# Designing a nanobody against a CHAP domain-containing protein

A tryptophan on a helix offers its broad aromatic ring at one site on the target, a CHAP domain-containing protein from *Bifidobacterium catenulatum*. The binder facing it is a nanobody. All structures and outcomes here come from computational prediction, and none has been measured.

Target sequence: MPGWGNAATWAGSAASAGYTVDGSPSAGSVIVFQPGVLGASAGYGHVAMVEEVRGDGSILISESNVLGLGVVSTREISASQLAAAGSGVRYIH

Starting nanobody: QVQLVESGGGLVQAGGSLRLSCAASGSISSLDPMGWYRQAPGKQRELVAAIIGERFKLYADSVKGRFTLSRDNAKNTVYLQMNSLKPEDTAVYYCNVEDDEPYWGQGTQVTVSS

Here is the predicted structure of the unmutated complex.
């Protein structure tokens, strides 16, 4: 199984293309999960859109096709989950 | 299992255009993110363009303004419109999707003559 081109490398690719990559969420940014972080695949990680950053430190994210083909779904990640993830999540702006 | 089929590559003169297509089929759970990488002989594979979610499009600096990525979710297909092609764009172009694991196409050759 090739490990190249996984979601975890997108933060690096974005930085090389001149996008800002950091640890601060904002609405409209892309959250990048390192492998195994917050339910992401142990082999390649995951990406999603940040829809909202809430005052309690939680974020609302949206994902395509998680529940079925062409379906967009949302889920919340709590402030405590984000703290536990630490540098295991990064954001592309 | 996801299968990716690229098409639309070929030989074109500098200043010309090509449109690449990547159609996904098989047991698909997610097509997010989806995009294109390229690899020229003797060089490392590099990101060209990707779509994340429904609306975030990321382009390599070298192709911004010349290449346009679009997606047709009904057909599970992404397209890369490549305009104002330069000899430096010569490479094998690979489609990539991050479904339950990463999948890659076999690649389509793009050759831009001066």
């Amino acid at each position: 199984m090739p490990g190249w081109g996984n979601a975890a490398t997108w933060a690096g690719s974005a930085a090389s293309a001149g996008y800002t990559v950091d640890g601060s969420p904002s609405a409209g940014s892309v959250i990048v999960f390192q492998p195994g972080v917050l339910g992401a695949s142990a082999g390649y990680g995951h990406v999603a859109m940040v829809e909202e950053v809430r005052g309690d430190g939680s974020i609302l994210i949206s994902e395509s096709n998680v529940l079925g083909l062409g379906v967009v779904s949302t889920r919340e990640i709590s402030a405590s989950q984000l703290a536990a993830a630490g540098s295991g999540v990064r954001y592309i702006h | 299992q996801v299968q990716l089929v690229e098409s639309g590559g070929g030989l074109v003169q500098a200043g010309g255009s090509l449109r690449l297509s990547c159609a996904a089929s098989g047991s698909i759970s997610s097509l997010d993110p989806m995009g294109w990488y390229r690899q020229a002989p003797g060089k490392q594979r590099e990101l060209v363009a990707a779509i994340i979610g429904e609306r975030f499009k990321l382009y390599a600096d070298s192709v911004k303004g010349r290449f346009t990525l679009s997606r047709d979710n009904a057909k599970n297909t992404v397209y890369l419109q490549m305009n104002s092609l330069k000899p430096e764009d010569t490479a094998v172009y690979y489609c990539n999707v991050e479904d339950d694991e990463p999948y890659w196409g076999q690649g389509t050759q793009v050759t831009v003559s001066s």

Numbering is sequential along each chain and follows no antibody scheme, and the tryptophan is target Trp10. The nanobody meets the site with its framework and three binding loops, CDR1, CDR2 and CDR3. Each design mutates the current lead, the best nanobody so far, and its mutations carry forward only if it becomes the new lead.

## 1. What does Phe56Leu + Leu58Phe do?

The design is predicted to bind more weakly. In the lead's CDR2, Phe56 rests against target Tyr19, Val30, Ile92 and His93, and Leu58 against target Ala14 and Tyr19. The swap keeps both positions hydrophobic, so shape probably matters too, although the mutant has no reliable pose to confirm this.

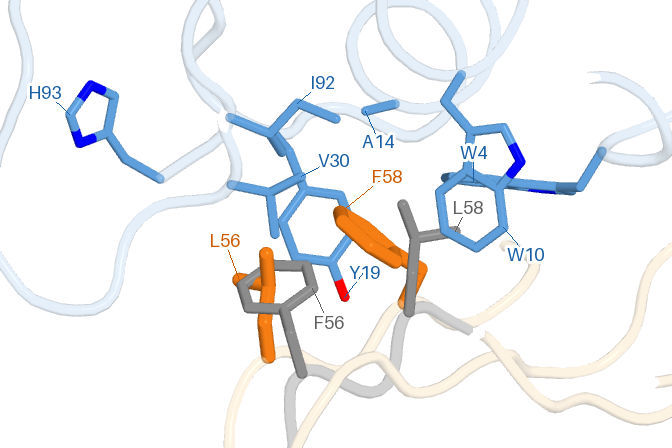
Phe56Leu + Leu58Phe near target Tyr19, Val30 and Ile92, with old side chains gray, new ones orange and target residues blue. Each close-up shows one of several predicted models, with close polar atoms joined by dashes; the discussion ignores those that don't recur across predictions.

## 2. How does Leu31Met + Glu101Arg fare?

Predicted binding hardly changes. In CDR1, Leu31 grazes target Asn65 and Leu69, while methionine grazes only Asn65. CDR3 position 101 lies against target Tyr44 with either charge, suggesting that this contact is insensitive to the charged tip.

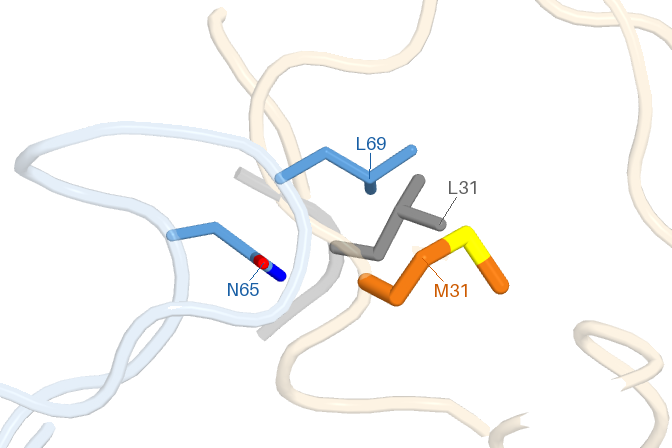
Leu31Met beside target Asn65 and Leu69.

## 3. What follows from Gly53Ser + Glu98Leu?

The design is predicted to bind about as tightly as the lead. Ser53 in CDR2 reaches target Met49, and CDR3 position 98 trades a hydrogen bond to the target Asn6 backbone for packing against Trp10. Binder Asp99 gains a hydrogen bond to target His46, but framework Arg45 and Trp104 lose their packing with target Trp4. Gains and losses may cancel.

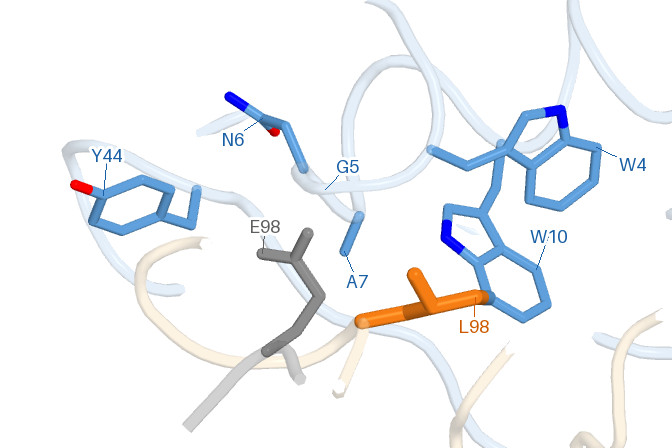
Glu98Leu near target Trp4, Asn6 and Trp10.

## 4. What happens with Ile52Ser + Gly53Val + Phe56Leu + Glu101Asp?

This nanobody is predicted to bind far more weakly, and its placement is uncertain. In the lead's CDR2, Ile52 covers target Trp10 and Val30, and Phe56 shares Val30. Shrinking both, and making one polar, plausibly strips away hydrophobic packing, but the other two mutations may contribute.

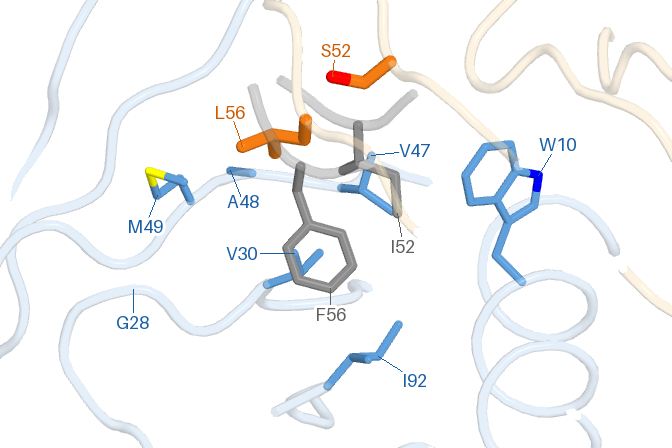
Ile52Ser + Phe56Leu near target Trp10, Val30 and Ile92.

## 5. How does Gly53Val + Glu54Met + Arg55Ile + Glu98Asp compare?

It is predicted to bind more weakly than the lead. Three consecutive CDR2 residues become hydrophobic, removing the charge behind Arg55's salt bridge to target Glu51. In CDR3, the side chain that bonds to the target Asn6 backbone shortens. Without a dependable pose, the cause stays open.

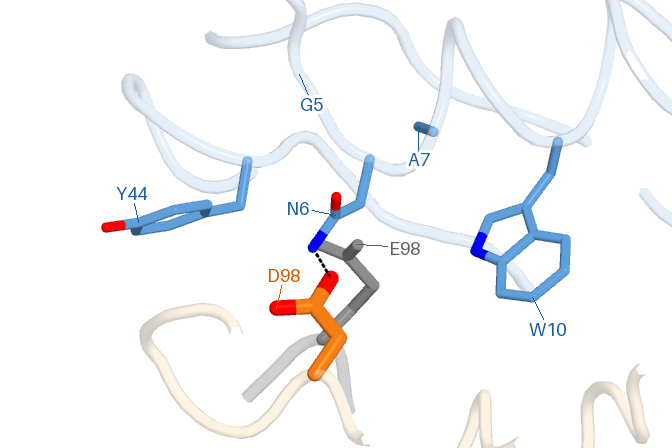
Glu98Asp near target Asn6, Ala7 and Trp10.

## 6. What is the effect of Pro33Phe + Tyr59His?

With this pair, the nanobody is predicted to bind more weakly. Pro33 in CDR1 fits against target Trp10 and Val47, while Tyr59 in CDR2 bonds to target Tyr19 through its backbone. Losing proline's rigid ring could alter the loop, but no trustworthy structure emerges, and neither mutation is isolated.

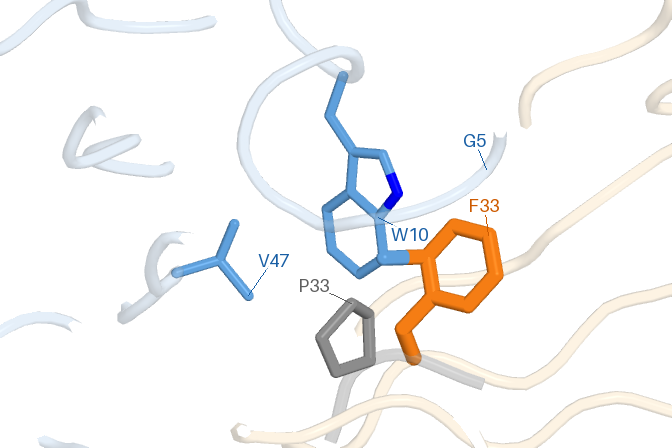
Pro33Phe beside target Trp10 and Val47.

## 7. What does Ile28Val + Leu58Asn change?

The mutant is predicted to bind more weakly and cannot be placed with confidence. Ile28 in CDR1 has no consistent target contact, whereas binder Leu58 meets target Ala14 and Tyr19. A polar amide on that largely nonpolar patch is the likelier cause.

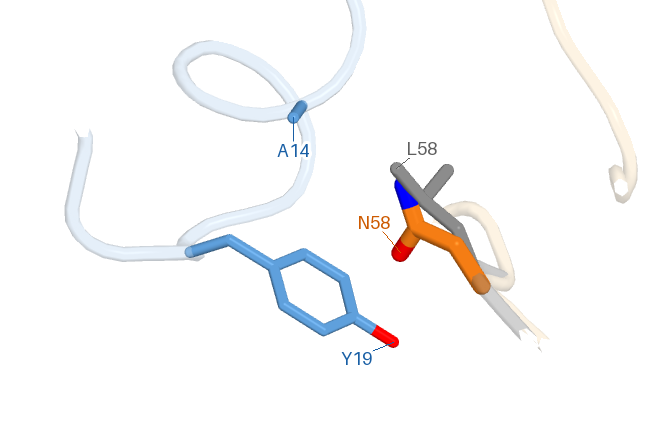
Leu58Asn near target Ala14 and Tyr19, with the variant laid onto the earlier design's pose.

## 8. How does Ser29Tyr + Asp100Gly fare?

Predicted binding stays level. Tyr29 in CDR1 settles against target Gly70, where serine only brushed Asn65 and Val66. CDR3 position 100 shifts a faint contact from target Tyr44 to Asn65, and binder Ile52 picks up target Ala48. The added contacts bring no evident benefit.

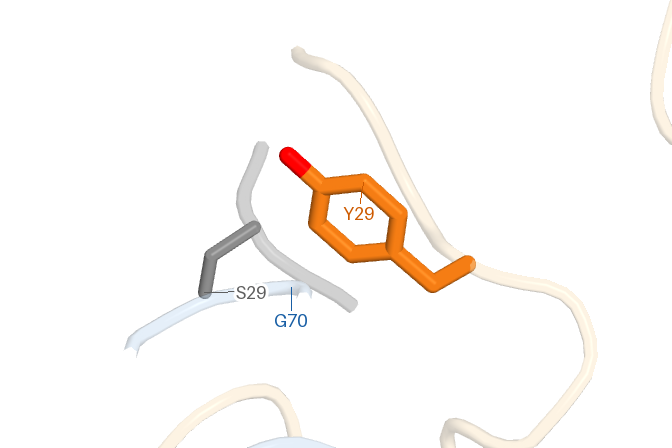
Ser29Tyr beside target Gly70, with the old binder laid onto the new pose.

## 9. What happens with Ile52Ser + Arg55Gly?

The design is predicted to bind far more weakly. CDR2 gives up the branched side chain lying on target Trp10 and Val30, along with the arginine paired with target Glu51. Serine is a poor substitute for that hydrophobic cover, and glycine may loosen the loop. With the pose unresolved, both explanations are inferences.

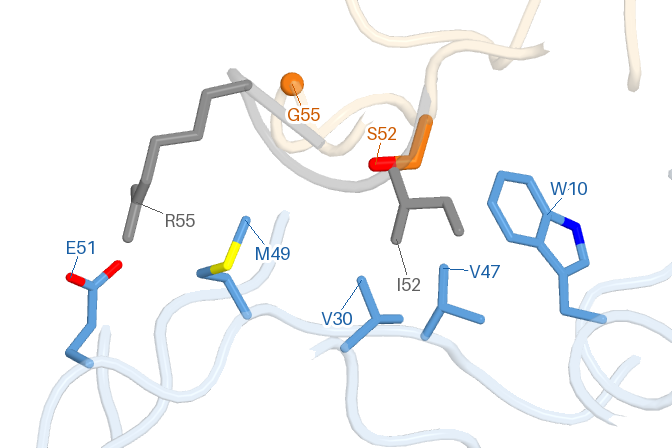
Ile52Ser + Arg55Gly near target Trp10, Val30 and Glu51.

## 10. What follows from Pro33Trp + Glu98Phe?

There is little change in predicted binding. Both new rings meet target Trp10, and Phe98 also reaches target Tyr44, replacing the hydrogen bond to Asn6. Binder Ala50 and Ile52 lose Trp10, while framework Tyr37 and Gln44 gain target Trp4. The rings seem to displace existing partners of Trp10, merely redistributing the packing.

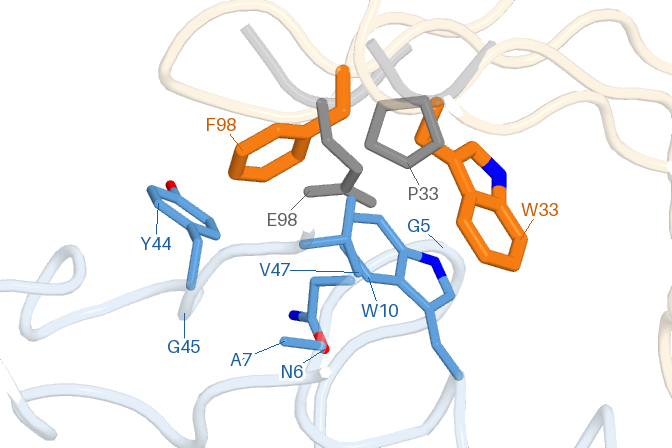
Pro33Trp + Glu98Phe near target Trp10, Tyr44 and Val47.

## 11. How does Ser29Pro + Asp32Asn compare?

It roughly matches the lead in predicted binding. Within CDR1, Pro29 gains packing against target Val72, while position 32 goes from resting on target Ser64 to skimming Ser64 and Asn65. Framework Trp104 also loses its packing with target Trp4, so the changes may offset each other.

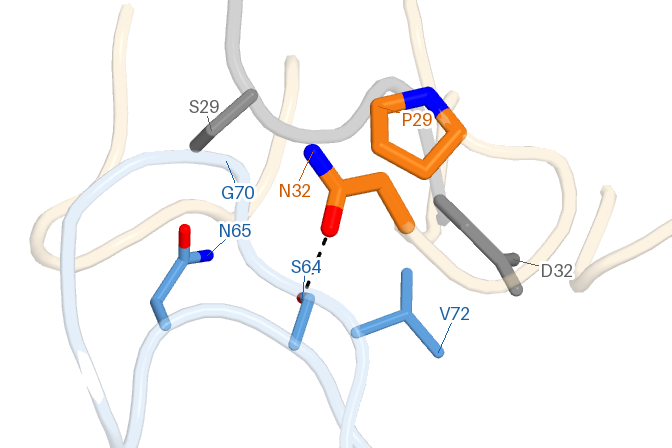
Ser29Pro + Asp32Asn near target Ser64, Asn65 and Val72, with the old binder laid onto the new pose.

## 12. What does Leu31Thr + Pro33Ile + Asp100Arg + Pro102Trp do?

This combination is predicted to bind more weakly. It removes two interface prolines: Pro33 in CDR1, against target Trp10 and Val47, and Pro102 in CDR3, against target Tyr44. Both loops may change shape, although four mutations and an uncertain pose prevent a firm diagnosis.

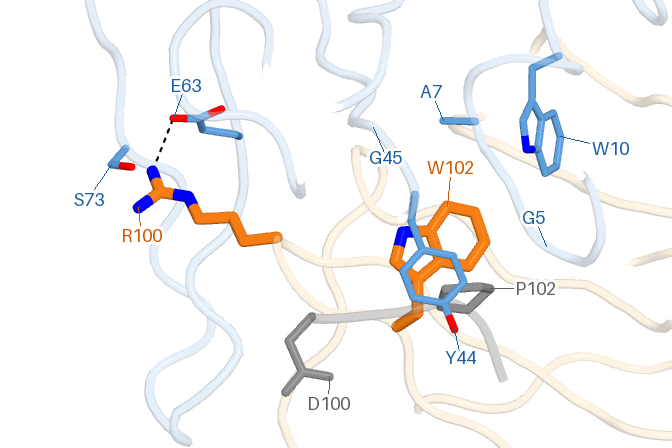
Asp100Arg + Pro102Trp near target Trp10, Tyr44 and Glu63.

## 13. What is the effect of Glu98Asp + Glu101Gly?

Predicted binding is essentially unchanged. In CDR3, Asp98 bonds to the backbone of target Ala7 in place of Asn6, and Gly101 keeps only a trace of contact with target Tyr44. Framework Lys64 loses its hydrogen bond to target Ala17. The side chain at binder position 101 appears to contribute little here.

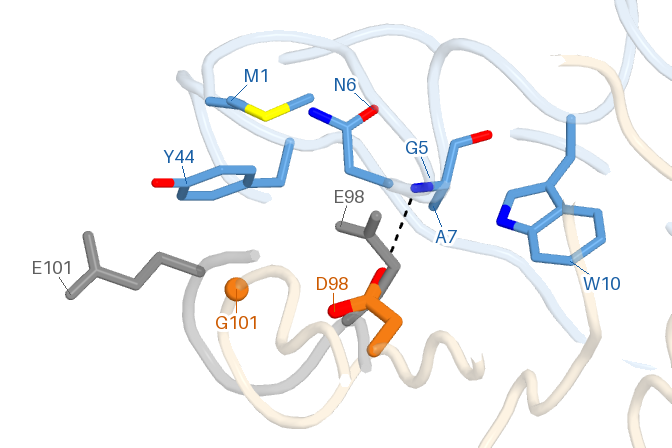
Glu98Asp + Glu101Gly near target Asn6, Ala7 and Tyr44.

## 14. How does Arg55Leu + Asp99Leu fare?

The design is predicted to bind more tightly and becomes the current lead. Asp99 in CDR3 had no stable contact, but leucine lies against target Asn65 and Leu69. The backbones of binder Asp32 and Glu98 gain hydrogen bonds to target Asn65, and binder Ile52 exchanges target Val30 for Ala48.

Leu55 in CDR2 makes no lasting contact, so the salt bridge to target Glu51 is dispensable here. Nonpolar packing by Leu99 is the likelier source of the gain, though it is not tested alone.

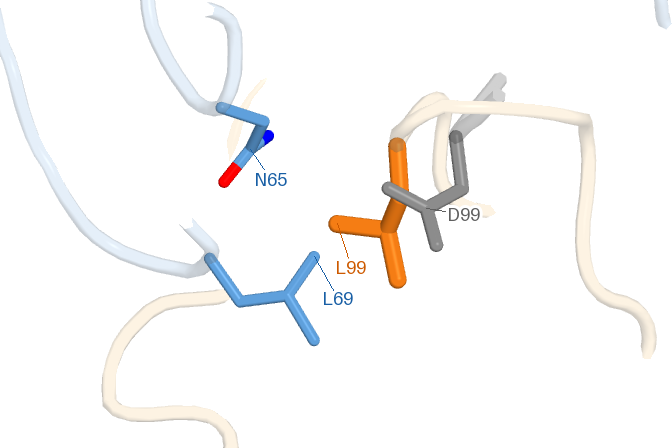
Asp99Leu beside target Asn65 and Leu69.

## 15. What happens with Phe56Tyr + Leu58Trp + Leu99Met + Pro102Ala?

The resulting nanobody is predicted to bind far more weakly. All four positions pack in the lead: Phe56 with target Val30, Met49 and Ile92, Leu58 with target Ala14 and Tyr19, Leu99 with target Asn65 and Leu69, and Pro102 with target Tyr44. Larger CDR2 side chains might crowd their patch, but there is no reliable pose to check.

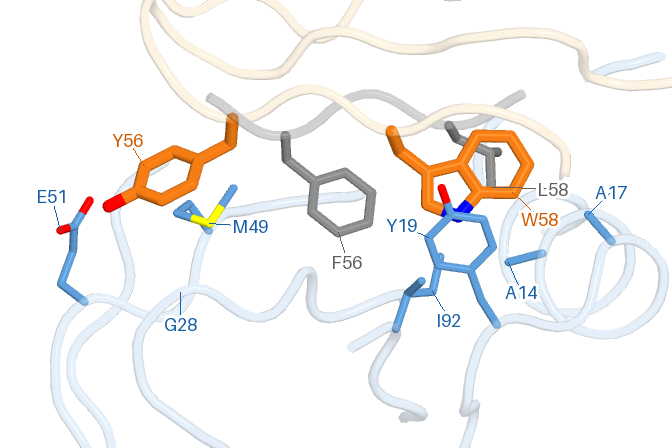
Phe56Tyr + Leu58Trp near target Ala14, Tyr19, Met49 and Ile92.

## 16. What follows from Ser30Tyr + Glu54Asn + Glu98Ile + Asp100Ile?

Predicted to bind far more tightly, this design takes over as the current lead. In CDR3, position 98 gives up hydrogen bonds to target His46 and Asn65 to pack against Ala7 and Trp10. Ile100 reaches target Leu69, where aspartate had no steady partner. In CDR1, Tyr30 lies on target Val72, where serine only grazed Gly70. Asn54 in CDR2 stays unengaged.

Binder Ser27 and Ser29 also gain contacts, while a few others lapse, including binder Leu47 with target Ser13. Replacing acids with hydrophobic groups plausibly suits these nonpolar surfaces. Yet leucine and phenylalanine at 98 also reached Trp10 in designs 3 and 10 without a net gain, so credit belongs to the combination.

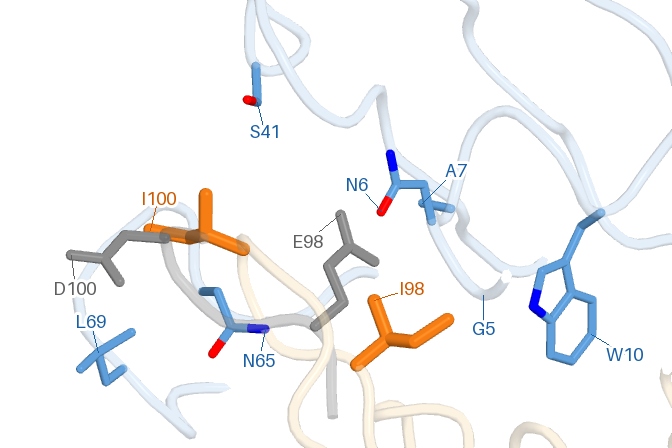
Glu98Ile + Asp100Ile near target Ala7, Trp10 and Leu69.

## 17. What does Asp32Ser + Glu101Arg do?

The nanobody is predicted to bind more tightly, and both mutations join the current lead. Asp32 in CDR1 bonded to target Ser64 and Asn65, and serine keeps only the bond to Asn65. Arg101, like glutamate, rests on target Tyr44. Binder Phe56, Leu58 and Leu99 gain packing with target Met49, Ile92 and Asn65, respectively.

A small neutral residue may be easier to bury at 32. Design 2 carried Glu101Arg without benefit, which points toward serine, although the background differs.

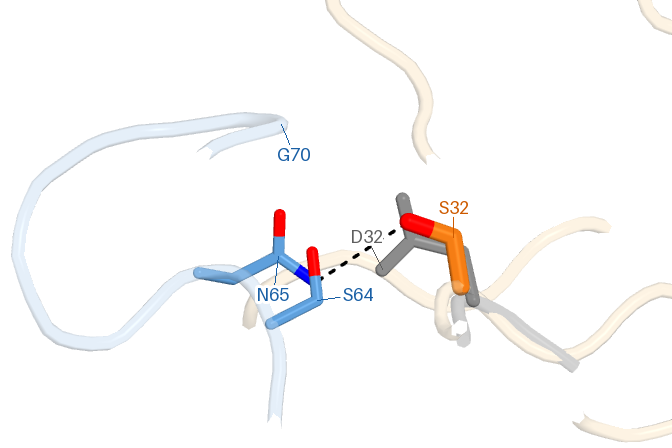
Asp32Ser near target Ser64, Asn65 and Gly70.

## 18. How does Leu31Ala + Leu58Arg + Leu99Asp + Pro102Lys compare?

It is predicted to bind far more weakly than the lead, with no settled pose. Alanine trims Leu31, which now lies along target Ser62, Glu63 and Val72. Charges replace Leu58 beside target Trp10 and Tyr19, Leu99 beside target Leu69, and Pro102 beside target Tyr44. Lost packing and the cost of burying charge probably combine.

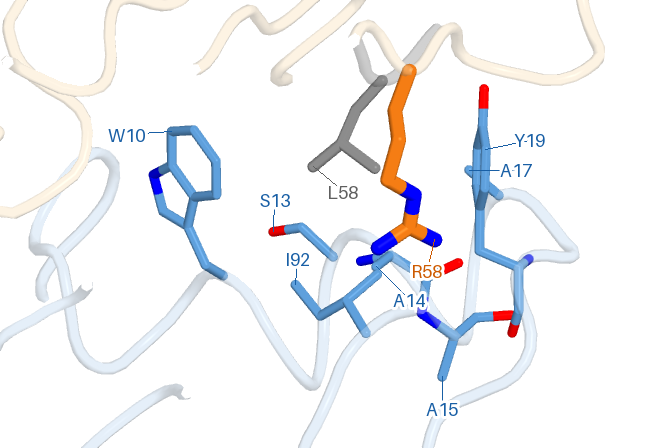
Leu58Arg near target Trp10, Ala14, Tyr19 and Ile92, with the variant laid onto the earlier design's pose.

## 19. What is the effect of Pro33His + Leu99His?

This mutant is predicted to bind far more weakly. Polar rings replace Pro33, against target Trp10 and Val47, and Leu99, against target Asn65 and Leu69. Since design 10 tolerated tryptophan at 33, size alone is an unlikely explanation. Polarity or shape may matter at either position, but the pose is too uncertain to say.

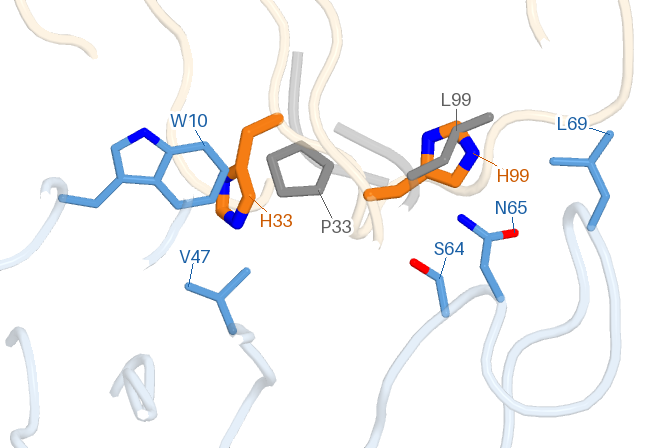
Pro33His + Leu99His near target Trp10, Val47, Asn65 and Leu69.

## What this target wants from a binder

Design 17 is the best overall. It has a confidently modelled interface and is predicted to bind far more tightly than the start, carrying Ser30Tyr + Asp32Ser + Glu54Asn + Arg55Leu + Glu98Ile + Asp99Leu + Asp100Ile + Glu101Arg.

Final nanobody: QVQLVESGGGLVQAGGSLRLSCAASGSISYLSPMGWYRQAPGKQRELVAAIIGNLFKLYADSVKGRFTLSRDNAKNTVYLQMNSLKPEDTAVYYCNVILIRPYWGQGTQVTVSS

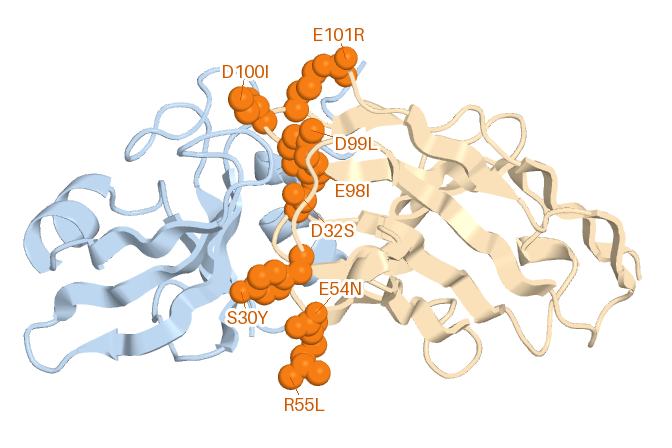
The final complex, with the target pale blue, the binder pale orange and side chains that differ from the start as orange spheres.

The predictions favor hydrophobic cover around target Trp10, supplied by binder Pro33, Ala50, Ile52, Leu58 and Ile98, with Phe56 extending it over target Val30, Met49 and Ile92. They also favor aliphatic side chains at binder positions 99 and 100, against target Leu69. In CDR1, the favored arrangement places Tyr30 and Leu31 on target Val72, while small, neutral Ser29 and Ser32 bond to target Ser64 and Asn65. Binder Pro102 sits against target Tyr44, position 101 tolerates either charge, and position 55 need not form a salt bridge.

Because mutations always come in groups, warnings about single positions are inferences. The predictions argue against polar or charged replacements for binder Ile52, Leu58 and Leu99, and against reshaping the Phe56 and Leu58 pair, even with other hydrophobic residues.